Q: The target is a response regulator receiver domain-containing protein from Daejeonella, with this sequence: MTGTNNKRILIVDDNEDISQVVGMVLSDKGYDVHSHSTGADIISTVLNVNPDLILMDIMLGEYDGRELCTMLKDNEETSEIPILLVSGAHDLHPKQNRADGFISKPFDIDYLLLRVARTIN

The starting design is an 84-residue minibinder: QSAEERLEGLTSEELEEKLGEFVYVRQLYETGDERVRRRAERRYERLDPEERREHRAIFRRALEILRRRQAAIARRRRRRRRRR

Predicted starting complex, target first:
Amino acid sequence: MTGTNNKRILIVDDNEDISQVVGMVLSDKGYDVHSHSTGADIISTVLNVNPDLILMDIMLGEYDGRELCTMLKDNEETSEIPILLVSGAHDLHPKQNRADGFISKPFDIDYLLLRVARTIN
Amino acid sequence: QSAEERLEGLTSEELEEKLGEFVYVRQLYETGDERVRRRAERRYERLDPEERREHRAIFRRALEILRRRQAAIARRRRRRRRRR
Repeated sequence: MTGTNNKRILIVDDNEDISQVVGMVLSDKGYDVHSHSTGADIISTVLNVNPDLILMDIMLGEYDGRELCTMLKDNEETSEIPILLVSGAHDLHPKQNRADGFISKPFDIDYLLLRVARTIN
Repeated sequence: QSAEERLEGLTSEELEEKLGEFVYVRQLYETGDERVRRRAERRYERLDPEERREHRAIFRRALEILRRRQAAIARRRRRRRRRR
């Protein structure tokens, strides 16, 4: 499969260890990876990074990634950016399905890579 | 010496696999039964500093090796493009 190694990915996850590993592996596949460790300022962060895909954890401390996903999809400047939500073992799928997909924890890194490639094209 | 020194002999794929296993286990403690997660968190905090350092050192070392290898690849690609 031909890679899309000039594509940009934004990781939104407050677990530094996980985001560092995920970012390193994605970078090794040729993606341009950016990280944001909070849900604060999500619109401005996305506009500054201009990603081709957002990987966003649902549990972001005081923020809920599902609500942030809705905000991004409701904003005309960010609505077309695909979003993969990362959810815990007992989480329900997004009710309104505004996200482009979700990844259940725990995930294998190989599975995450497959889902990213399929979503980012 | 030690597990850290043996990491240098691994391929980038093997290092990524090892880090992936670390992430998978980490996620179990984050997303499992709340009772199990709380016990794991308290137990990790109660480990003596050397045990915590060893665990983090292996993780940090693997990341350092991968970053170095990625940087070397990027430098070689830039040199080739400039010579064209």

Where do they meet?

A: Binder helices 2 and 4 cover a hydrophobic patch formed by the target's Ile18, Val21, Met24 and Val25, bordered by its Asn15, Asp17, Gln20 and Asp28. Helix 2 also reaches the target loop from Lys105 to Asp108. Every structure and binding outcome here comes from computation, not measurement.

Q: Call the best design so far the baseline. Should E16M/L28F/L66K/Q70N go into affinity maturation?

A: No; it is predicted to undermine binding severely. In the baseline, binder Leu66 rests on target Met24, and binder Gln70 hydrogen-bonds to that residue's backbone. Lysine brings charge to this greasy spot, and asparagine may fall short of the backbone. The variant has no reliable pose, so these reasons are inferences.

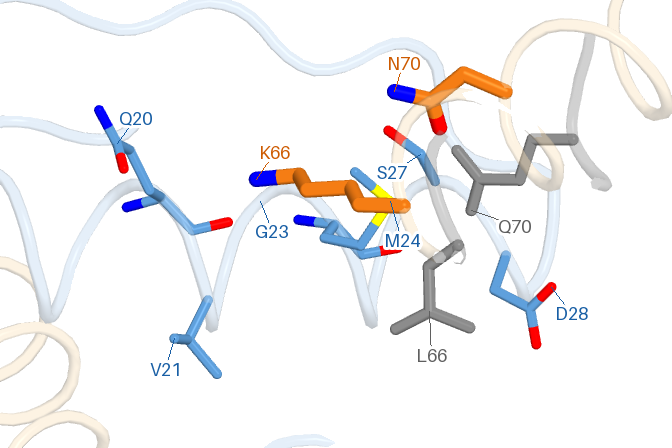
Q70N and L66K overlaid on the baseline pose near target Met24 and Asp28, with old side chains gray, new ones orange and target residues blue. The close-ups each come from a single predicted structure, whose polar contacts are dashed; the text follows the consensus of the predictions, so the two can differ.

Q: Which direction does affinity move with E16Y/R26K/Q27R/T31F?

A: Downward, by prediction. Binder Gln27 lies against target Lys105, Pro106 and Phe107, hydrogen-bonding to the Phe107 backbone. Arginine could lose that bond and repel the lysine, though the model cannot place this variant with confidence.

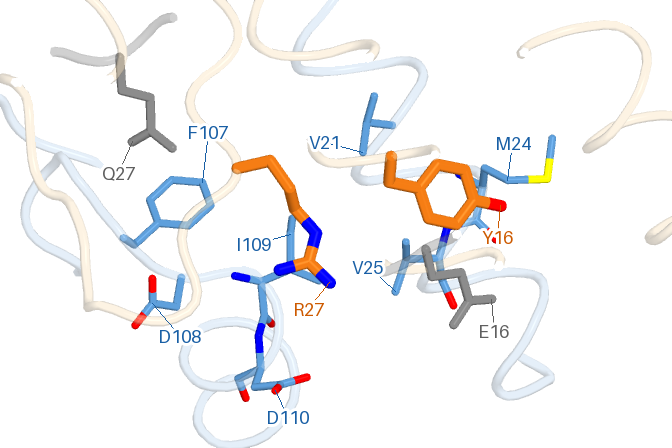
Q27R and E16Y overlaid on the baseline pose, with target Val25 and Phe107.

Q: Tell me whether E16V/Q27F/L28K/T31L leaves binding better or worse than the baseline.

A: Worse, as modelled, with no dependable pose. Phenylalanine cannot copy the hydrogen bond from binder Gln27 to the target loop, and lysine replaces the binder leucine resting on target Pro106. Either could contribute.

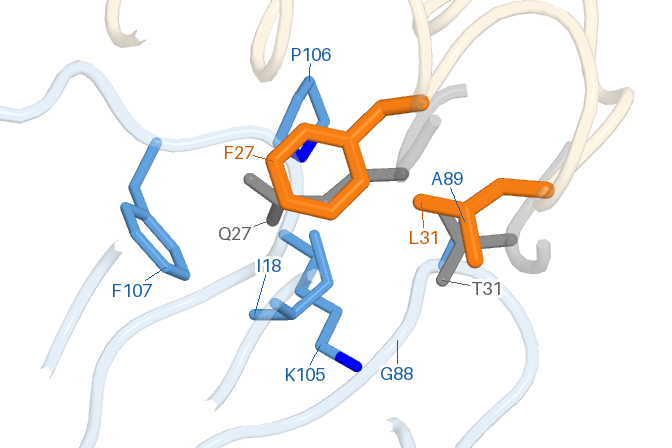
Q27F and T31L, with target Ala89, Lys105, Pro106 and Phe107.

Q: Is E16N/Q27I/L63N/R67D better, worse or the same?

A: Predicted binding is far worse. Binder Gln27 goes again, and so does Leu63, which covers target Gln20 and Met24. A small polar asparagine probably covers methionine poorly, but the new arrangement is uncertain.

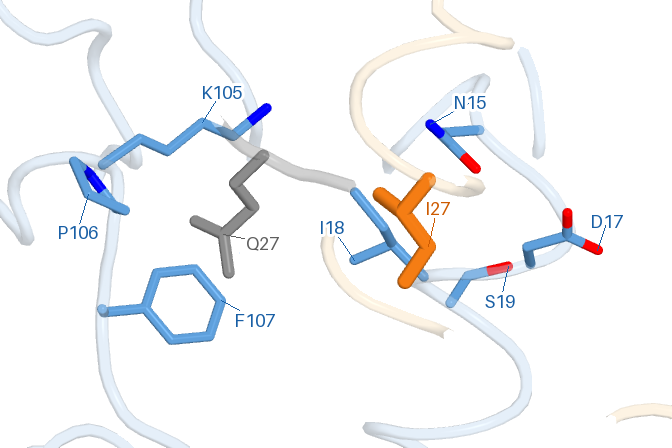
Q27I overlaid on the baseline pose, with target Ile18, Lys105 and Phe107.

Q: Does E30A/T31S/R67M/Q70R belong in affinity maturation?

A: No; it is expected to weaken binding. Binder Glu30 hydrogen-bonds to target Asn15 and forms a salt bridge with target Lys105, and alanine can do neither. With no trustworthy pose and several substitutions, that loss is only a suspect.

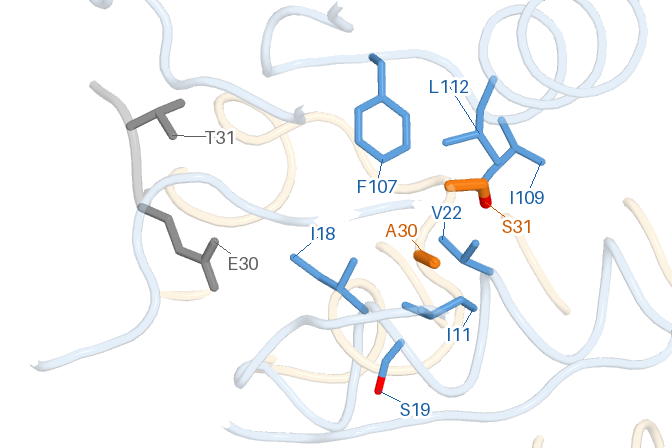
E30A and T31S overlaid on the baseline pose, with target Ile18 and Phe107.

Q: Which way does affinity go with E16L/Q27Y/Q70H?

A: Downward, the calculation says. Both binder glutamines hydrogen-bond to the target backbone, Gln27 at Phe107 and Gln70 at Met24. Rigid rings may not reproduce that geometry, although no clear pose emerges to show it.

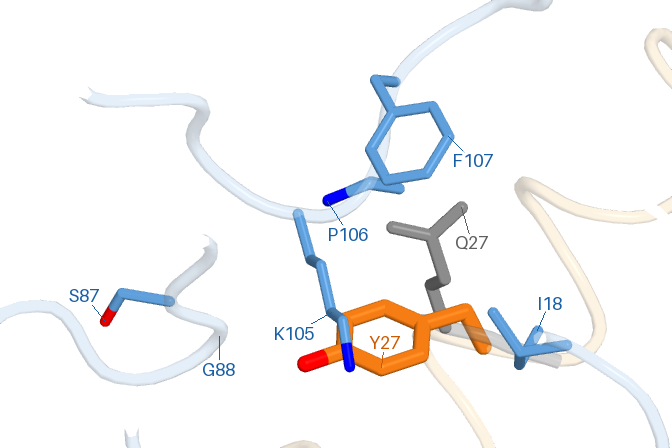
Q27Y, with target Ile18, Lys105, Pro106 and Phe107.

Q: Does L19I/Y24F/E30L leave binding better or worse?

A: Worse in the prediction, and its placement is unresolved. Binder Leu19, on target Val21, and binder Tyr24, along target Pro106 to Asp108, change conservatively. Losing binder Glu30's charge beside target Lys105 seems the likelier cost.

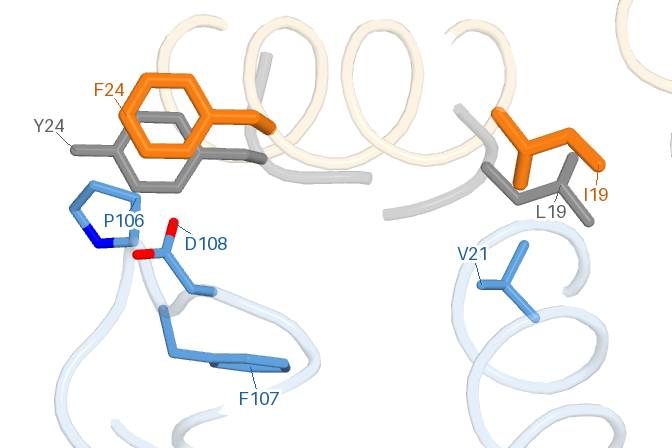
Y24F and L19I, with target Val21, Pro106, Phe107 and Asp108.

Q: How does E16D/R26Q/Q27L compare with the baseline?

A: It is computed to bind worse, without a convincing pose. Aspartate keeps the binder's negative charge at a position near target Asp28, while leucine has roughly glutamine's size but no side-chain hydrogen bond to offer target Phe107.

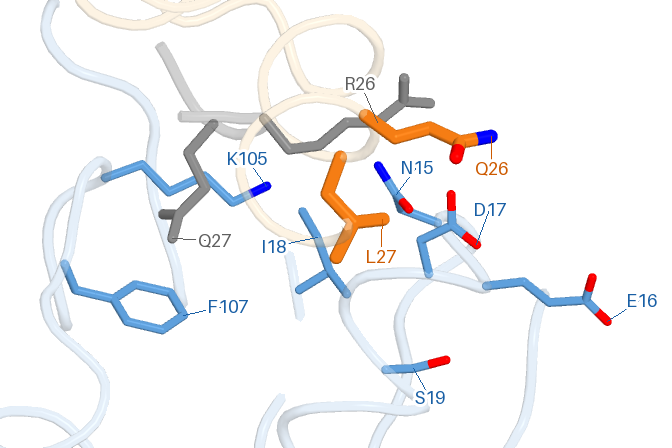
Q27L and R26Q overlaid on the baseline pose, with target Asn15, Lys105 and Phe107.

Q: Should E16L/L19V/R26Q/Q70R go into affinity maturation?

A: It is optional; predicted binding is about unchanged. Binder Leu16 removes a like charge near target Asp28, and binder Arg70 forms a salt bridge to that aspartate. However, the hydrogen bond to target Met24 disappears, contact with target Val25 thins, and binder Leu63 leaves target Gln20. Gains and losses may cancel, and the starting design remains the baseline.

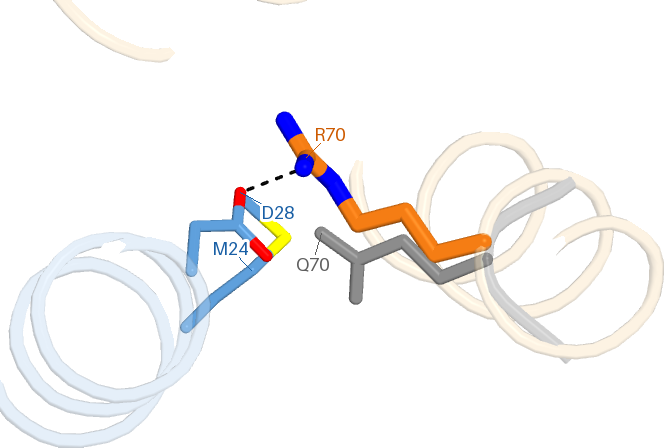
Q70R with target Met24 and Asp28, the old binder overlaid on the new pose.

Q: Which direction does affinity move with Q1S/L19V/L28A?

A: Upward, by prediction, making this the new baseline. The binder's smaller Val19 and Ala28 still meet target Val21 and Pro106 respectively, while its Ser1 makes no lasting contact. Binder Val36, in helix 3, now reaches Pro106 too, although binder Leu63 leaves target Gln20. Less bulk may let the binder settle against the loop, but no single substitution can take the credit.

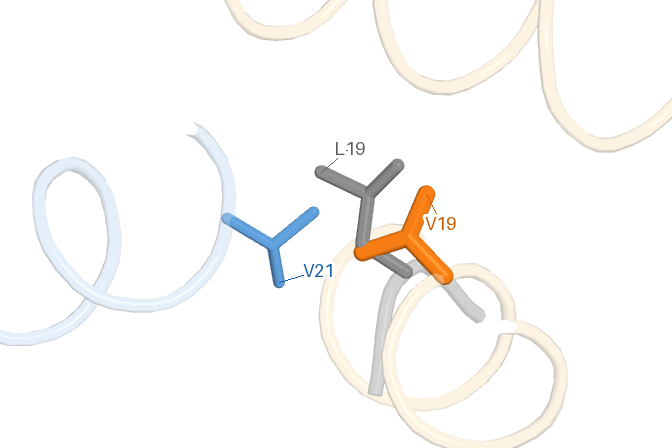
L19V, with target Val21.

Q: Tell me whether Y24A/A28V/E30D/L66D binds better or worse than this new baseline.

A: Far worse, as modelled, with no credible pose. Alanine removes the binder ring lying along target Pro106 to Asp108, binder Asp30 has less reach toward target Lys105, and binder Asp66 puts charge where leucine covers target Met24. Any of these could hurt.

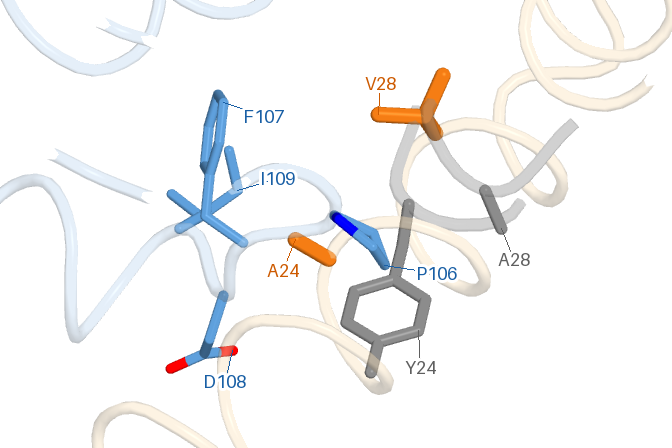
Y24A and A28V, with target Pro106, Phe107 and Asp108.

Q: Is E16M/F22Y/L63Y/Q70R better, worse or the same?

A: Predicted binding is far better, and it becomes the baseline. Binder Met16 keeps contact with target Val25 while shedding the negative charge near target Asp28. Binder Arg70 trades glutamine's hydrogen bonds for a salt bridge to that aspartate. Binder Tyr22 rests on target Asp17, where phenylalanine has no steady contact, and binder Tyr63 covers target Gln20 and Met24, where leucine only grazes the surface.

Nearby, binder Arg56 takes over from Arg26 in pairing with target Asp17, and binder Arg60 hydrogen-bonds to target Gln20. Fuller packing and better charge matching plausibly act together; Q70R also appears in earlier variants that bring no gain.

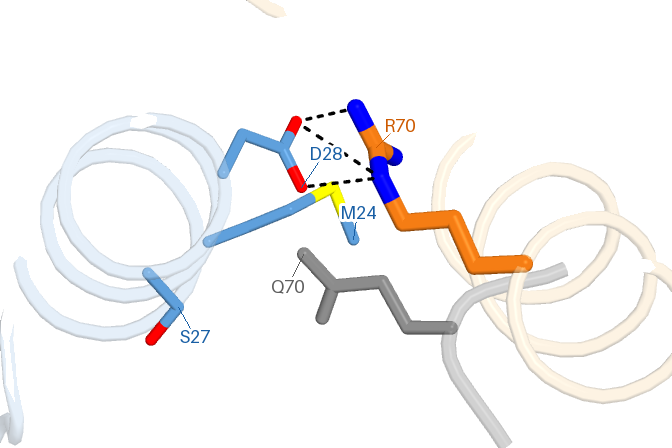
Q70R, with target Met24, Ser27 and Asp28.

Q: Is M16Y/Q27Y/R67A worth taking into affinity maturation?

A: No; it is predicted to weaken binding greatly. Binder Tyr16 adds contact with target Met24, and position 67 only brushes that residue either way. Binder Tyr27 reaches target Ile18 and Val86 and hydrogen-bonds to target Asp13, but loses the bond to the target's Phe107 backbone. That bond may matter more than the added contacts.

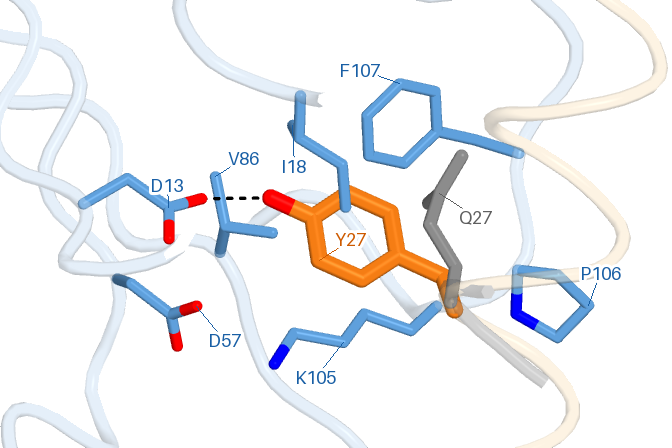
Q27Y, with target Asp13, Ile18, Val86 and Phe107.

Q: Where does affinity go with Q27Y/F59K/L66M?

A: Sharply downward, in the model. Binder Tyr27 again bonds to target Asp13 instead of the Phe107 backbone. Binder Lys59 pairs with target Asp17, but binder Arg56 loses that pairing, and target Val21 loses an aromatic neighbour. Binder Met66 extends to target Asp28, apparently without compensating.

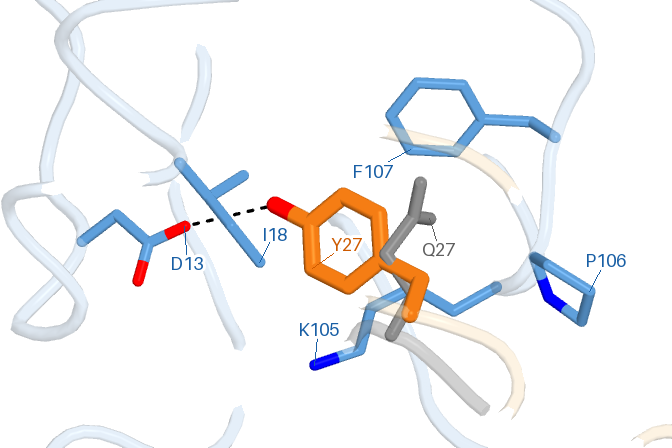
Q27Y, with target Asp13, Ile18, Lys105 and Phe107.

Q: Does Y24A/F59R/R60E/R70T leave binding better or worse?

A: Far worse, by prediction, with no settled pose. The binder loses its rings on target Pro106 and Val21, along with its salt bridge to target Asp28. Binder Glu60 also reverses a charge that pairs with target Asp17, probably turning attraction into repulsion.

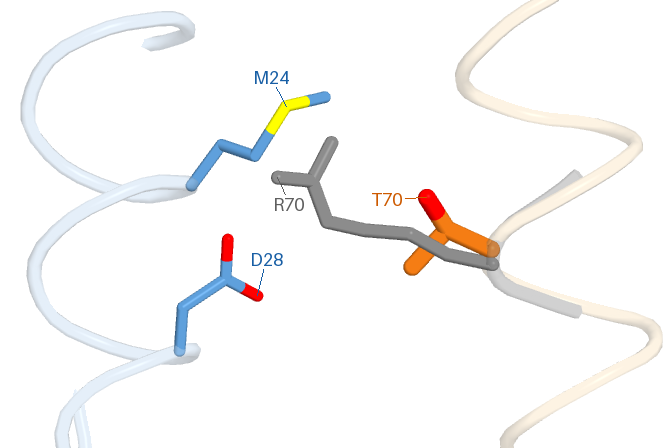
R70T overlaid on the baseline pose, with target Met24 and Asp28.

Q: Is A28V/F59H/R60S better, worse or the same?

A: It is expected to bind far worse. Binder Val28 still meets target Pro106, but binder His59 only skims target Val21, where phenylalanine covers both Val21 and Asp17. Binder Ser60 gives up arginine's links to target Asp17 and Gln20. A loosened helix 4 seems the likely cause, even though binder Arg26 regains its salt bridge to Asp17.

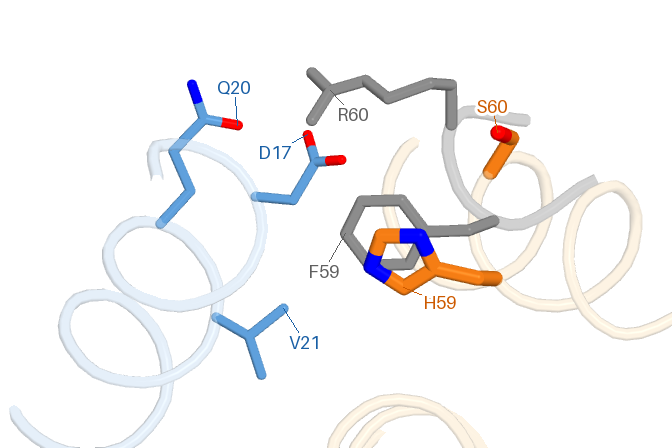
F59H and R60S, with target Asp17, Gln20 and Val21.

Q: Should Y22D/Q27M/E30Y go into affinity maturation?

A: No; computed binding falls steeply. Binder Asp22 would face the like-charged target Asp17, and the other substitutions remove the binder groups bonding to target Phe107, Asn15 and Lys105. This reading rests on the baseline, since the variant cannot be placed reliably.

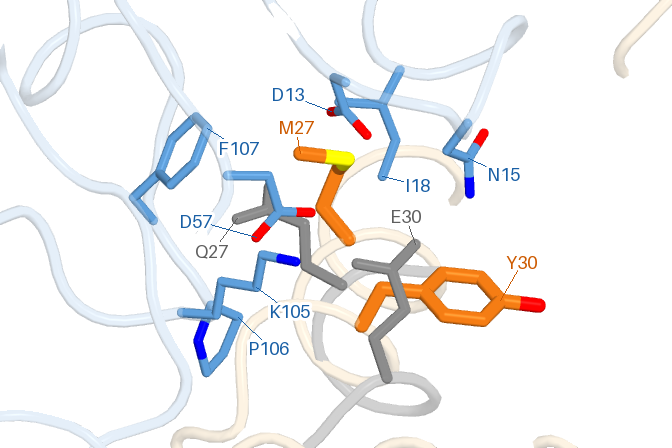
E30Y and Q27M overlaid on the baseline pose, with target Asn15, Lys105 and Phe107.

Q: Which direction does affinity move with M16W/R56H/R60Q/R70V?

A: Downward, by prediction. Binder Trp16 spreads beyond target Val25 to Met24 and Ile109, and hydrogen-bonds to target Asp28. But binder His56 and Gln60 lose touch with the target, and binder Val70 keeps contact without a charge. The extra packing seemingly cannot replace the salt bridges to target Asp17 and Asp28.

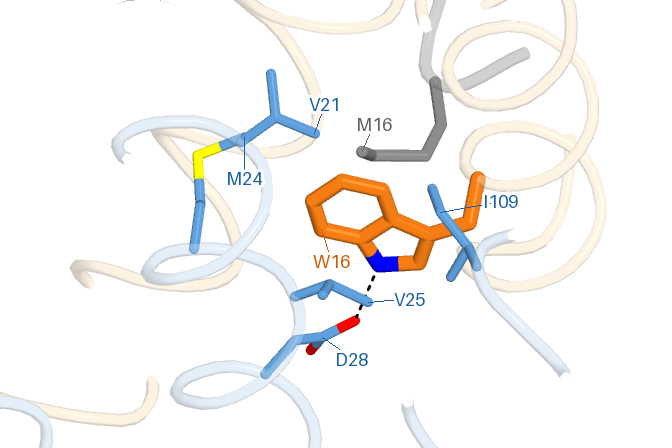
M16W, with target Met24, Val25, Asp28 and Ile109.

Q: Which design is best overall?

A: The one combining Q1S/L19V/L28A with E16M/F22Y/L63Y/Q70R. It has a confidently modelled interface and is predicted to bind far better than the start. Its sequence is: SSAEERLEGLTSEELMEKVGEYVYVRQAYETGDERVRRRAERRYERLDPEERREHRAIFRRAYEILRRRRAAIARRRRRRRRRR

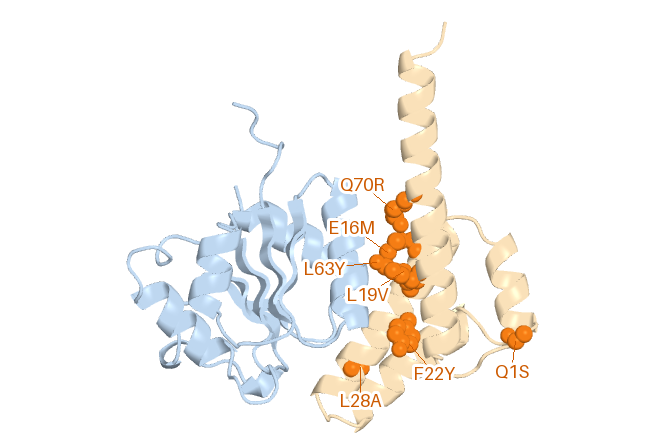
The whole final complex, with the target pale blue, the binder pale orange and side chains that differ from the start as orange spheres.

Q: What does this target want from a binder?

A: The predictions favor a hydrophobic centre with matched charges around it. The binder's Met16, Val19, Val23, Phe59, Tyr63 and Leu66 cover the target's Ile18, Val21, Met24 and Val25. At the edges, target Asp17 takes binder Arg56 and Arg60, with Tyr22 alongside, and target Asp28 takes binder Arg70.

Along the target's Lys105 to Asp108 loop, they favor a binder with aromatic Tyr24, small Ala28, Gln27 for the backbone hydrogen bond and Glu30 for the lysine's charge.

They disfavor replacing binder Gln27 or Glu30, removing the ring at 24, putting polar or charged residues at 59 or 66, and stripping the arginines that face the target's aspartates. Because substitutions always come in groups, each preference is an inference, and more contact alone does not ensure better predicted binding.